The binder covers a patch of Paenibacillus thioredoxin that runs from a tryptophan beside the active-site cysteines, across a helix bearing an exposed phenylalanine, to a loop whose backbone is open to hydrogen bonding.

The target sequence is: MPIVELTDATFEEHIRKHPIVLVEFWAPWCKPCTAMTPVMEQLAAEAGGRASIAACNADVNFVAAVRYQLQGIPSLMVFKEGREFARKVGTQPLSVLLGMIESAHEADF

The starting design, a 94-residue helical minibinder, is: DILSIIYAILLFIQLFIYKAEGDGEGPLSAEQFRERMKSAIDRIVEKFGLSPEEKREAERISDELIEEVVRGSSSHAEQAERVRRLMRAVRRLQ

Co-folded model of the target and the binder:
């Protein structure tokens, strides 16, 4: 599954449409964010059927960043049924992101 | 509301710090922040639907926050830490 690009206009609809969404907040000038590129590609390949994998450029989509009180970039957030379930700030390994998605699934009942 | 505007201003300040660091620039001066914040304020005005009075308040707040971030700072990391402290303070008020 390809990584979905979210904008201020599409963000809220997307997290409401999909039971579980993992979003990376990033920016093109963010050096640590470049390290996340291969991790996010692997995540989409391994978990794209269990969650929507998305990215949001905080440099141009600041309303979403303000709404969710972004503390830094990169930030990795999982949304469950339209609500923030969990977040991590800074670069994260694939195993952590997979675990966040699995935790959101386990809370489904 | 005013806290969301303050947070948006702090977010732009943080983004400018990270961009300057990534571009190989030194830590930004207050003048450099104010210059870049002009277009950011216009974007905040558009997205939040600010009145002319609210825009002027946002500009005043922006100048004050920039001064807090820049005062005596000597590195991107110091400026970024000050932004994070200000962001935490705003979050406690919400």
């Amino acid at each position: 599954m390809p990584i979905v690009e979210l904008t201020d206009a599409t963000f809220e609809e997307h997290i409401r449409k999909h039971p579980i969404v993992l979003v990376e907040f990033w920016a093109p000038w963010c050096k640590p964010c470049t390290a996340m590129t291969p991790v996010m590609e692997q995540l989409a390949a391994e978990a794209g059927g269990r969650a929507s994998i998305a990215a949001c450029n905080a440099d141009v989509n600041f309303v979403a960043a303000v709404r969710y009180q972004l503390q830094g970039i990169p930030s990795l957030m999982v949304f469950k049924e339209g609500r923030e379930f969990a977040r991590k700030v800074g670069t994260q390994p694939l195993s952590v992101l997979l675990g966040m998605i699995e935790s959101a699934h386990e809370a489904d009942f | 509301d005013i806290l969301s505007i303050i947070y948006a201003i702090l977010l732009f300040i943080q983004l400018f710090i990270y961009k300057a660091e990534g571009d190989g620039e030194g830590p930004l001066s207050a003048e450099q922040f104010r210059e870049r914040m002009k277009s950011a304020i216009d974007r905040i005005v558009e997205k939040f639907g600010l009145s002319p009075e609210e825009k002027r308040e946002a500009e005043r707040i922006s100048d004050e926050l920039i001064e807090e971030v820049v005062r005596g700072s000597s590195s991107h990391a110091e400026q970024a830490e000050r932004v994070r402290r200000l962001m935490r303070a705003v979050r406690r008020l919400q």

All structures and binding outcomes here are computed, and none is measured. Each variant is made from the best design so far, the template, and compared with it. Mutations carry forward only when a variant becomes the new template.

What happens if we change binder tyrosine 7 to isoleucine, arginine 43 to lysine and arginine 91 to glutamine, in helices 1, 2 and 4 respectively?

Prediction: Computed binding goes down. In the template, Tyr7 hydrogen-bonds to the backbone of target Gln69 and Leu70, Arg43 does likewise with target Asp59 and Val60, and Arg91 rests against target Gln69 and Gln71. The variant cannot be placed reliably, and no single mutation can be blamed.

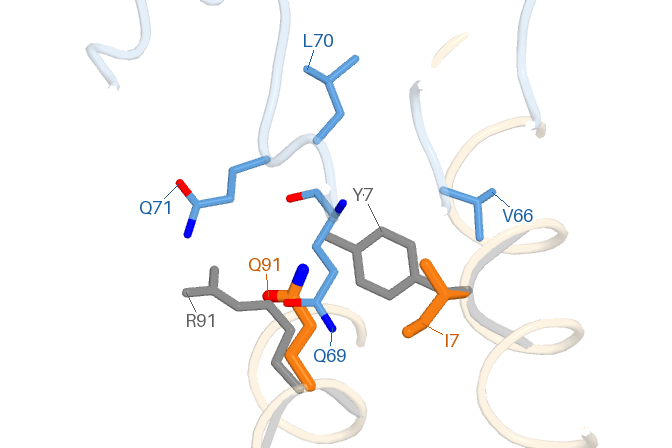
Tyrosine 7 to isoleucine and arginine 91 to glutamine are overlaid on the template's pose, with old side chains gray, new ones orange, and target Val66, Gln69, Leu70 and Gln71 blue. Each close-up shows one of several predicted models, with close polar atoms joined by dashes; the text follows the consensus of the predictions, so the two can differ.

How about phenylalanine 48 to arginine, in helix 2?

Prediction: Predicted affinity falls steeply. Binder Phe48 only grazes target Phe62 and Val66, yet the variant has no dependable bound arrangement. A long, charged side chain may be costly beside this hydrophobic patch.

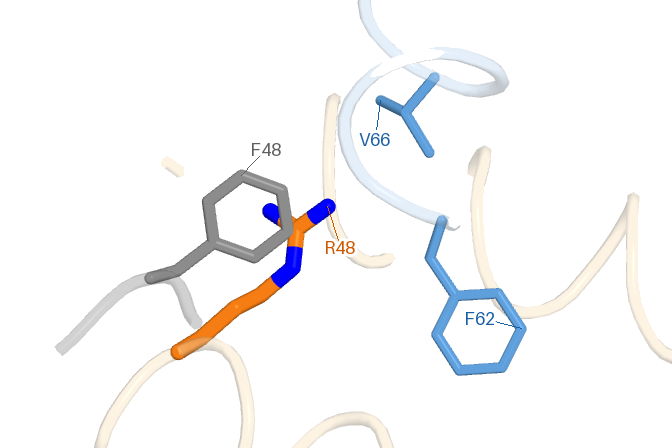
Phenylalanine 48 to arginine is shown with target Phe62 and Val66.

What does leucine 15 to proline do in helix 1?

Prediction: It is expected to hurt badly. Binder Leu15 lies against target Trp29, and with proline the binding position becomes uncertain. Proline lacks the backbone hydrogen that a helix needs, so it probably distorts the main binding helix.

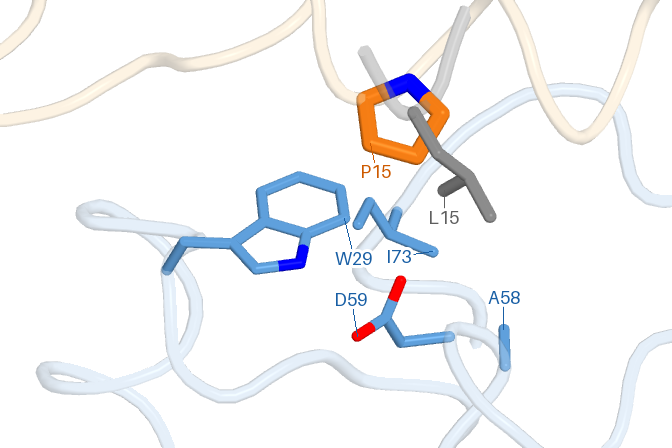
Leucine 15 to proline is overlaid on the template's pose near target Trp29, Ala58, Asp59 and Ile73.

Suppose we change alanine 8 to leucine, in the same helix?

Prediction: Predicted affinity is much lower. The methyl group of binder Ala8 sits against target Phe62. No convincing complex emerges with leucine, which suggests there is too little room for it.

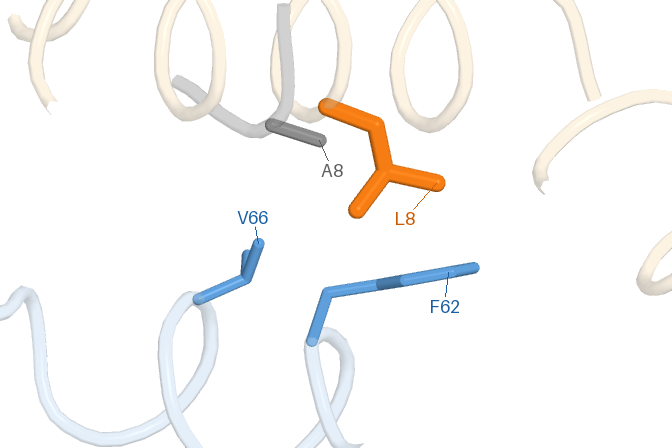
Alanine 8 to leucine appears beside target Phe62 and Val66.

What would you expect from arginine 43 to glutamate?

Prediction: This mutation is predicted to weaken binding. Binder Arg43 leans on target Phe62 while donating hydrogen bonds to the backbone of target Asp59 and Val60. The variant's contacts are uncertain, but glutamate cannot donate those bonds and may be repelled by the aspartate.

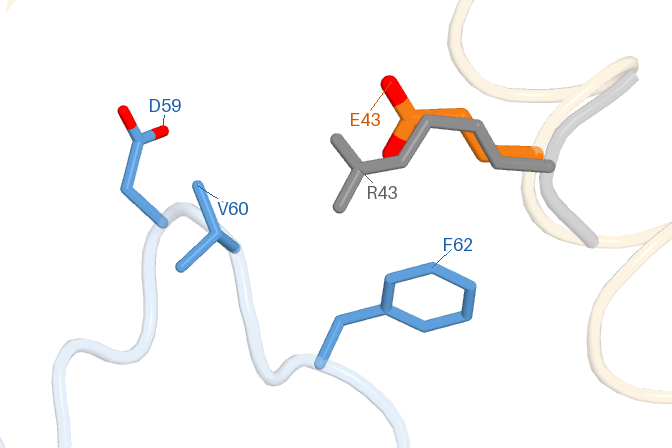
Arginine 43 to glutamate is drawn with target Asp59, Val60 and Phe62.

And arginine 43 to tryptophan?

Prediction: Computed binding goes down sharply, leaving no trustworthy placement. The bulky, rigid ring probably cannot reproduce arginine's reach past target Phe62 to the backbone.

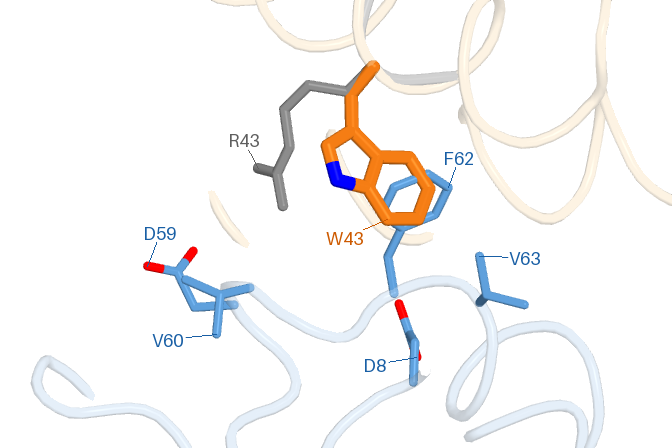
Arginine 43 to tryptophan is overlaid on the template's pose among target Asp8, Asp59, Val60, Phe62 and Val63.

What if helix 1 takes phenylalanine 12 to lysine, leucine 15 to valine and tyrosine 18 to leucine together?

Prediction: Predicted affinity falls. In the template, Phe12 meets target Phe62, Leu15 meets target Trp29, and Tyr18 spans target Trp29 and Ile73. The new contacts are unresolved. Poorer cover of the two aromatic rings is a plausible cause, though the mutations cannot be judged separately.

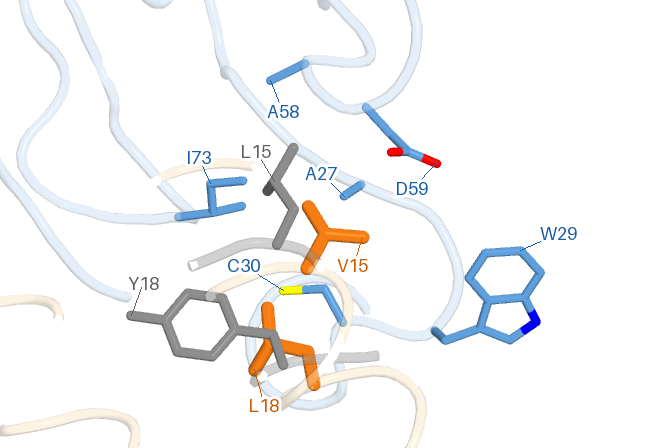
Leucine 15 to valine and tyrosine 18 to leucine are shown around target Trp29, Cys30, Asp59 and Ile73.

How does glycine 22 to asparagine fare, near the end of helix 1?

Prediction: Predicted affinity rises, and this variant becomes the template. Binder Gly22 hardly reaches target Lys31, whereas Asn22 rests against it and hydrogen-bonds to it through the binder backbone. Binder Leu11 also gains contact with target Leu70. The asparagine seems to secure this edge of the interface.

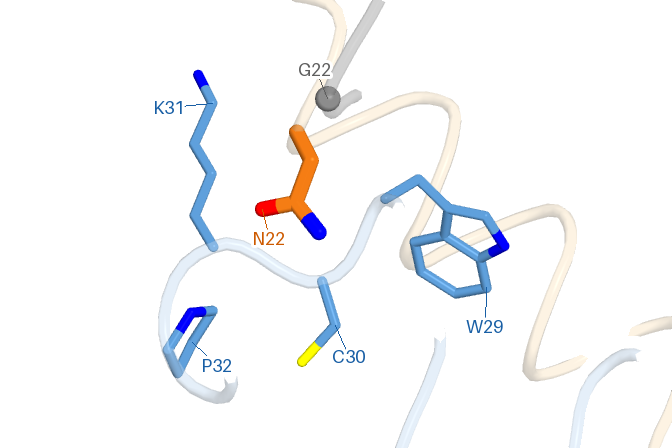
Glycine 22 to asparagine appears with target Trp29, Cys30, Lys31 and Pro32.

What about tyrosine 18 to glutamine, one turn back?

Prediction: Computed binding goes up greatly, giving a new template. Binder Gln18 keeps the contact with target Trp29 and adds a hydrogen bond to the backbone of target Ile73, although binder Asn22 stops packing against target Lys31. A slimmer polar side chain may suit this stretch of exposed backbone better than a large ring.

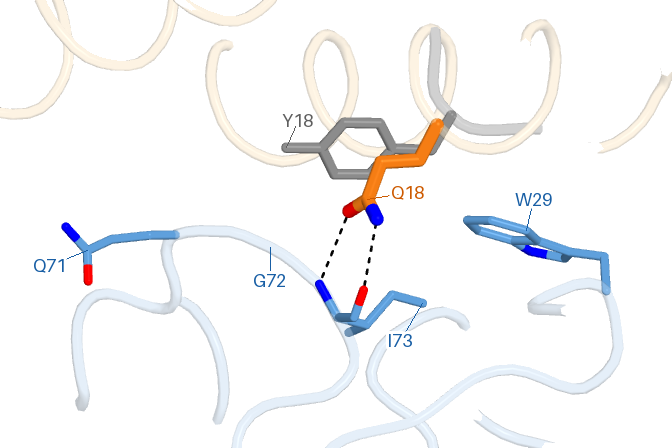
Tyrosine 18 to glutamine is drawn with target Trp29, Gln71, Gly72 and Ile73.

What follows from serine 4 to isoleucine and aspartate 23 to glutamate in helix 1, with arginine 84 to leucine in helix 4?

Prediction: Predicted affinity is higher, and all three enter the template. Binder Ile4 skims target Val66, as serine does. Binder positions 23 and 84 previously lack steady contacts, but now Glu23 brushes target Trp29 and Leu84 settles against target Gln71. Binder Leu11, Gln18 and Asn22 gain contacts with target Val66, Gly72 and Trp29, respectively. The fit appears closer overall, but the credit belongs to the set.

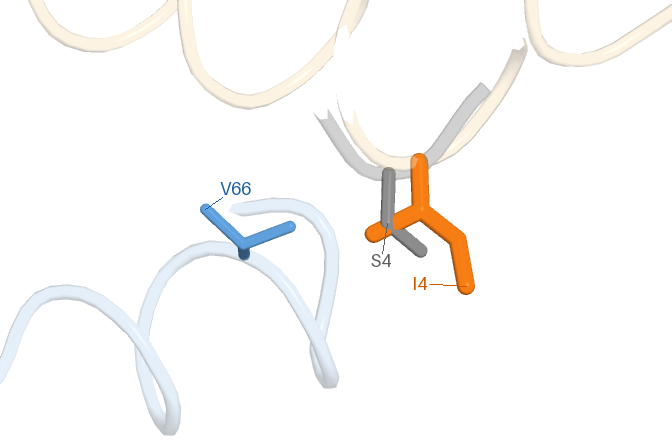
Serine 4 to isoleucine is shown beside target Val66.

Suppose we combine isoleucine 4 to tryptophan, asparagine 22 to valine and arginine 43 to tyrosine?

Prediction: The combination is expected to hurt. Binder Trp4 still only skims target Val66. Binder Val22 touches target Lys31 without asparagine's hydrogen bonds, and binder Tyr43 stays against target Phe62 but loses the bond to the backbone of target Asp59. The missing bonds may explain the drop, though packing around target Phe62 also shifts.

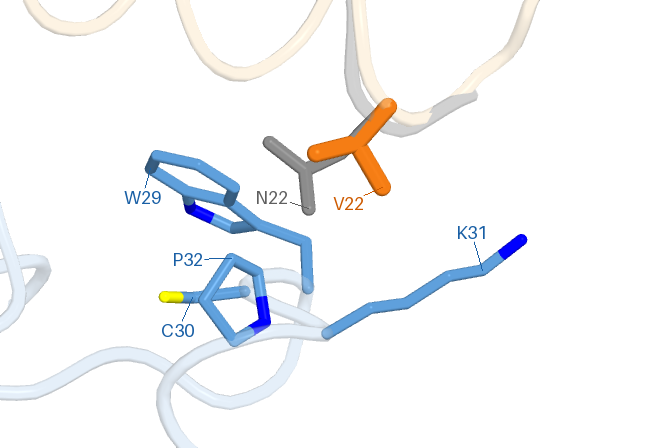
Asparagine 22 to valine appears with target Trp29, Cys30, Lys31 and Pro32.

What does lysine 19 to arginine do in helix 1?

Prediction: Computed binding holds about level, so the template stays. Either side chain lies against target Trp29, and both offer a long, positively charged arm that suits an aromatic ring.

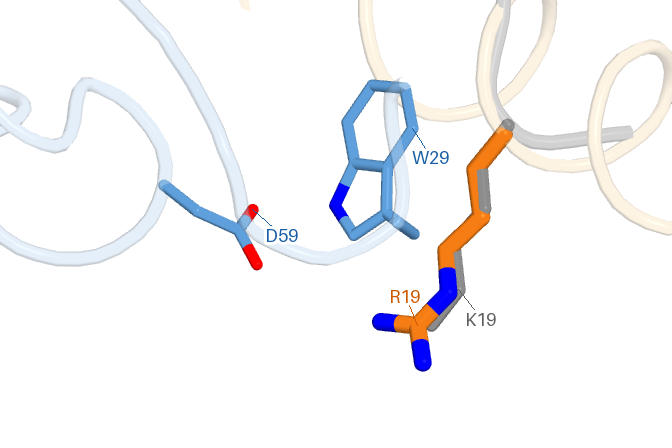
Lysine 19 to arginine is drawn with target Trp29 and Asp59.

How about glutamine 18 to serine?

Prediction: Predicted affinity is essentially unchanged, and the template keeps Gln18. Serine still touches target Trp29 but gives up the contact with target Gly72 and the bond to the backbone of target Ile73. That bond therefore looks dispensable, and glutamine's earlier advantage may owe more to replacing the tyrosine ring with something smaller and polar.

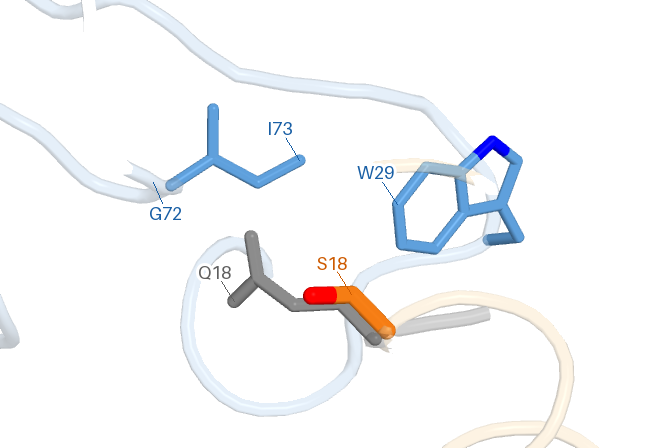
Glutamine 18 to serine is shown with target Trp29, Gly72 and Ile73.

What if lysine 19 to arginine comes with lysine 47 to glutamate in helix 2 and glutamate 53 to serine in helix 3?

Prediction: Computed binding hardly moves, and none is kept. Binder Arg19 stays on target Trp29, and position 53 has no steady contact either way. Binder Glu47 retains target Val63, leaves target Phe62 and sits near the like charge of target Asp8. Target Phe62 also trades binder Arg43 and Phe48 for Ala8 and Leu11, so gains and losses may cancel.

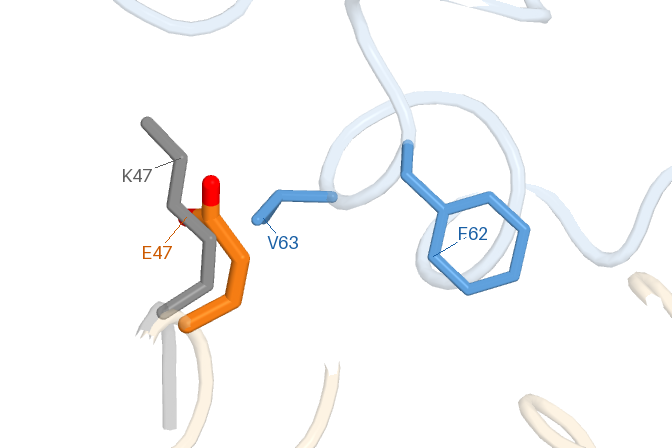
Lysine 47 to glutamate appears beside target Phe62 and Val63.

What would you expect from arginine 91 to histidine, in helix 4?

Prediction: Predicted affinity stays about the same, and the template stands. Histidine keeps the contact with target Gln69, adds a hydrogen bond to it and removes a positive charge near target Arg87. These changes look favorable, so the contacts do not explain the flat result.

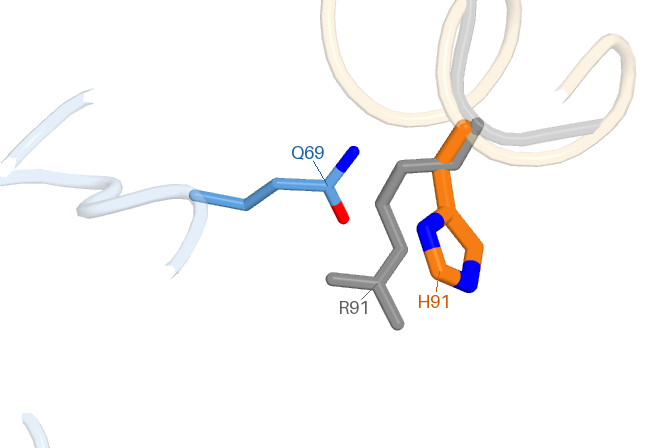
Arginine 91 to histidine is drawn with target Gln69.

How does tyrosine 7 to leucine fare, in helix 1?

Prediction: It is predicted to weaken binding severely. Binder Tyr7 lies against target Gln69 and bonds to the backbone there and at target Leu70, while leucine merely grazes target Val66. Despite some new packing, binder Leu15, Gln18 and Asn22 lose interactions with target Ile73, Gly72 and Lys31, respectively. The tyrosine's ring and hydroxyl probably help align the whole helix.

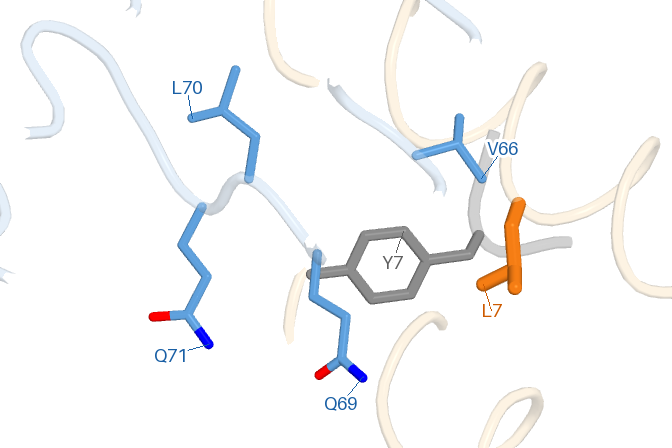
Tyrosine 7 to leucine is shown with target Val66, Gln69, Leu70 and Gln71.

What happens with lysine 47 to histidine, phenylalanine 48 to serine and leucine 84 to isoleucine?

Prediction: There is little change in computed binding, and the template remains. Binder His47 preserves the contacts with target Phe62 and Val63, and Ile84 the one with target Gln71, while Ser48 lets go of target Phe62. Since the ring at 48 can be spared here, the earlier trouble probably comes from introducing arginine.

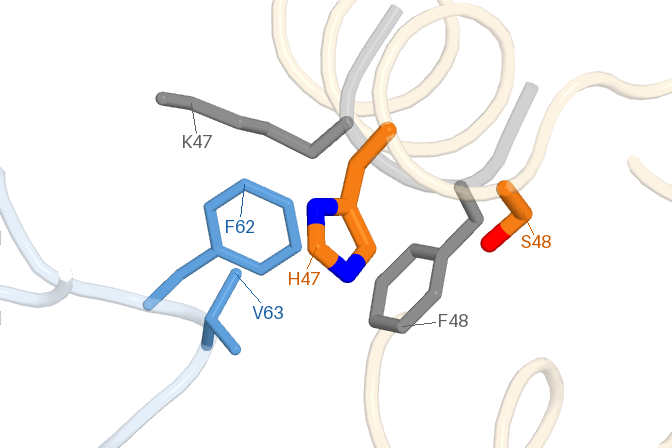
Lysine 47 to histidine and phenylalanine 48 to serine appear with target Phe62 and Val63.

What about glutamine 14 to leucine, in helix 1?

Prediction: Predicted affinity is much the same, so glutamine stays. Leucine exchanges a hydrogen bond to the backbone of target Gln71 for packing against that residue, and binder Met87 loses its contact there. The two ways of meeting the loop seem roughly equivalent.

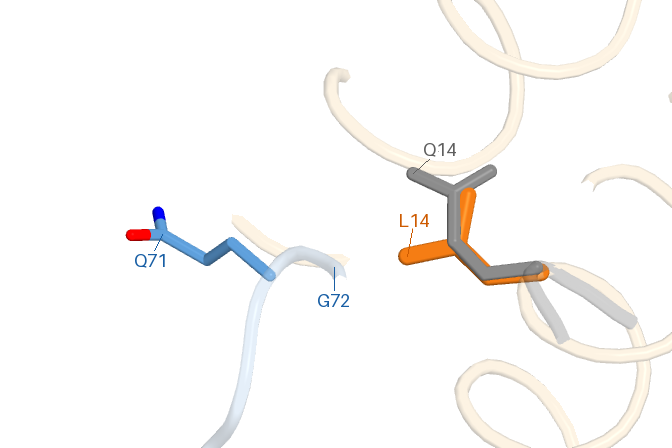
Glutamine 14 to leucine is drawn with target Gln71 and Gly72.

The best design overall carries serine 4 to isoleucine, tyrosine 18 to glutamine, glycine 22 to asparagine, aspartate 23 to glutamate and arginine 84 to leucine. Its predicted affinity is far higher than that of the start, and its interface is modelled with confidence.

Its sequence is: DILIIIYAILLFIQLFIQKAENEGEGPLSAEQFRERMKSAIDRIVEKFGLSPEEKREAERISDELIEEVVRGSSSHAEQAERVLRLMRAVRRLQ

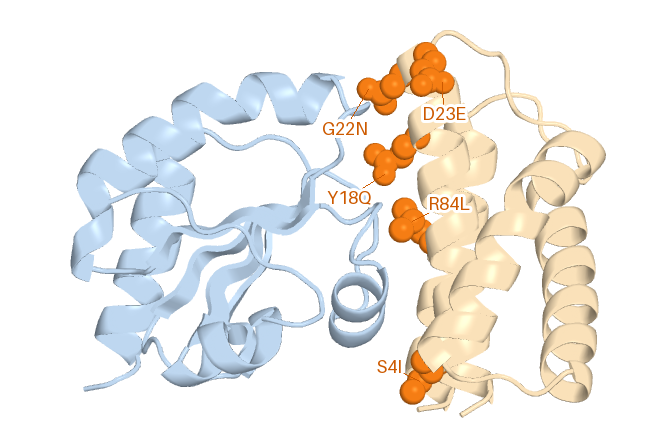
The whole final complex shows the target in pale blue and the binder in pale orange, with side chains that differ from the start as orange spheres.

So what does this target want from a binder? The predictions favor a helix that combines hydrophobic packing with hydrogen bonds to the target's backbone. That means tyrosine at binder position 7 for target Gln69 and Leu70, a modest polar residue such as glutamine or serine at 18 beside target Trp29, and asparagine at 22 for target Lys31. Between them, a small Ala8 and the hydrophobic Leu11, Phe12 and Leu15 cover the surface around target Phe62, Val66 and Trp29. From the neighboring helices, the predictions favor arginine at 43, reaching the backbone of target Asp59, and accept leucine or isoleucine at 84 against target Gln71.

Binder positions 14, 19, 47 and 91 tolerate the alternatives tried. The predictions argue against proline within the binding helix, extra bulk at 8, tyrosine at 18, arginine at 48, and giving up the hydrogen-bonding side chains of binder Tyr7 or Arg43.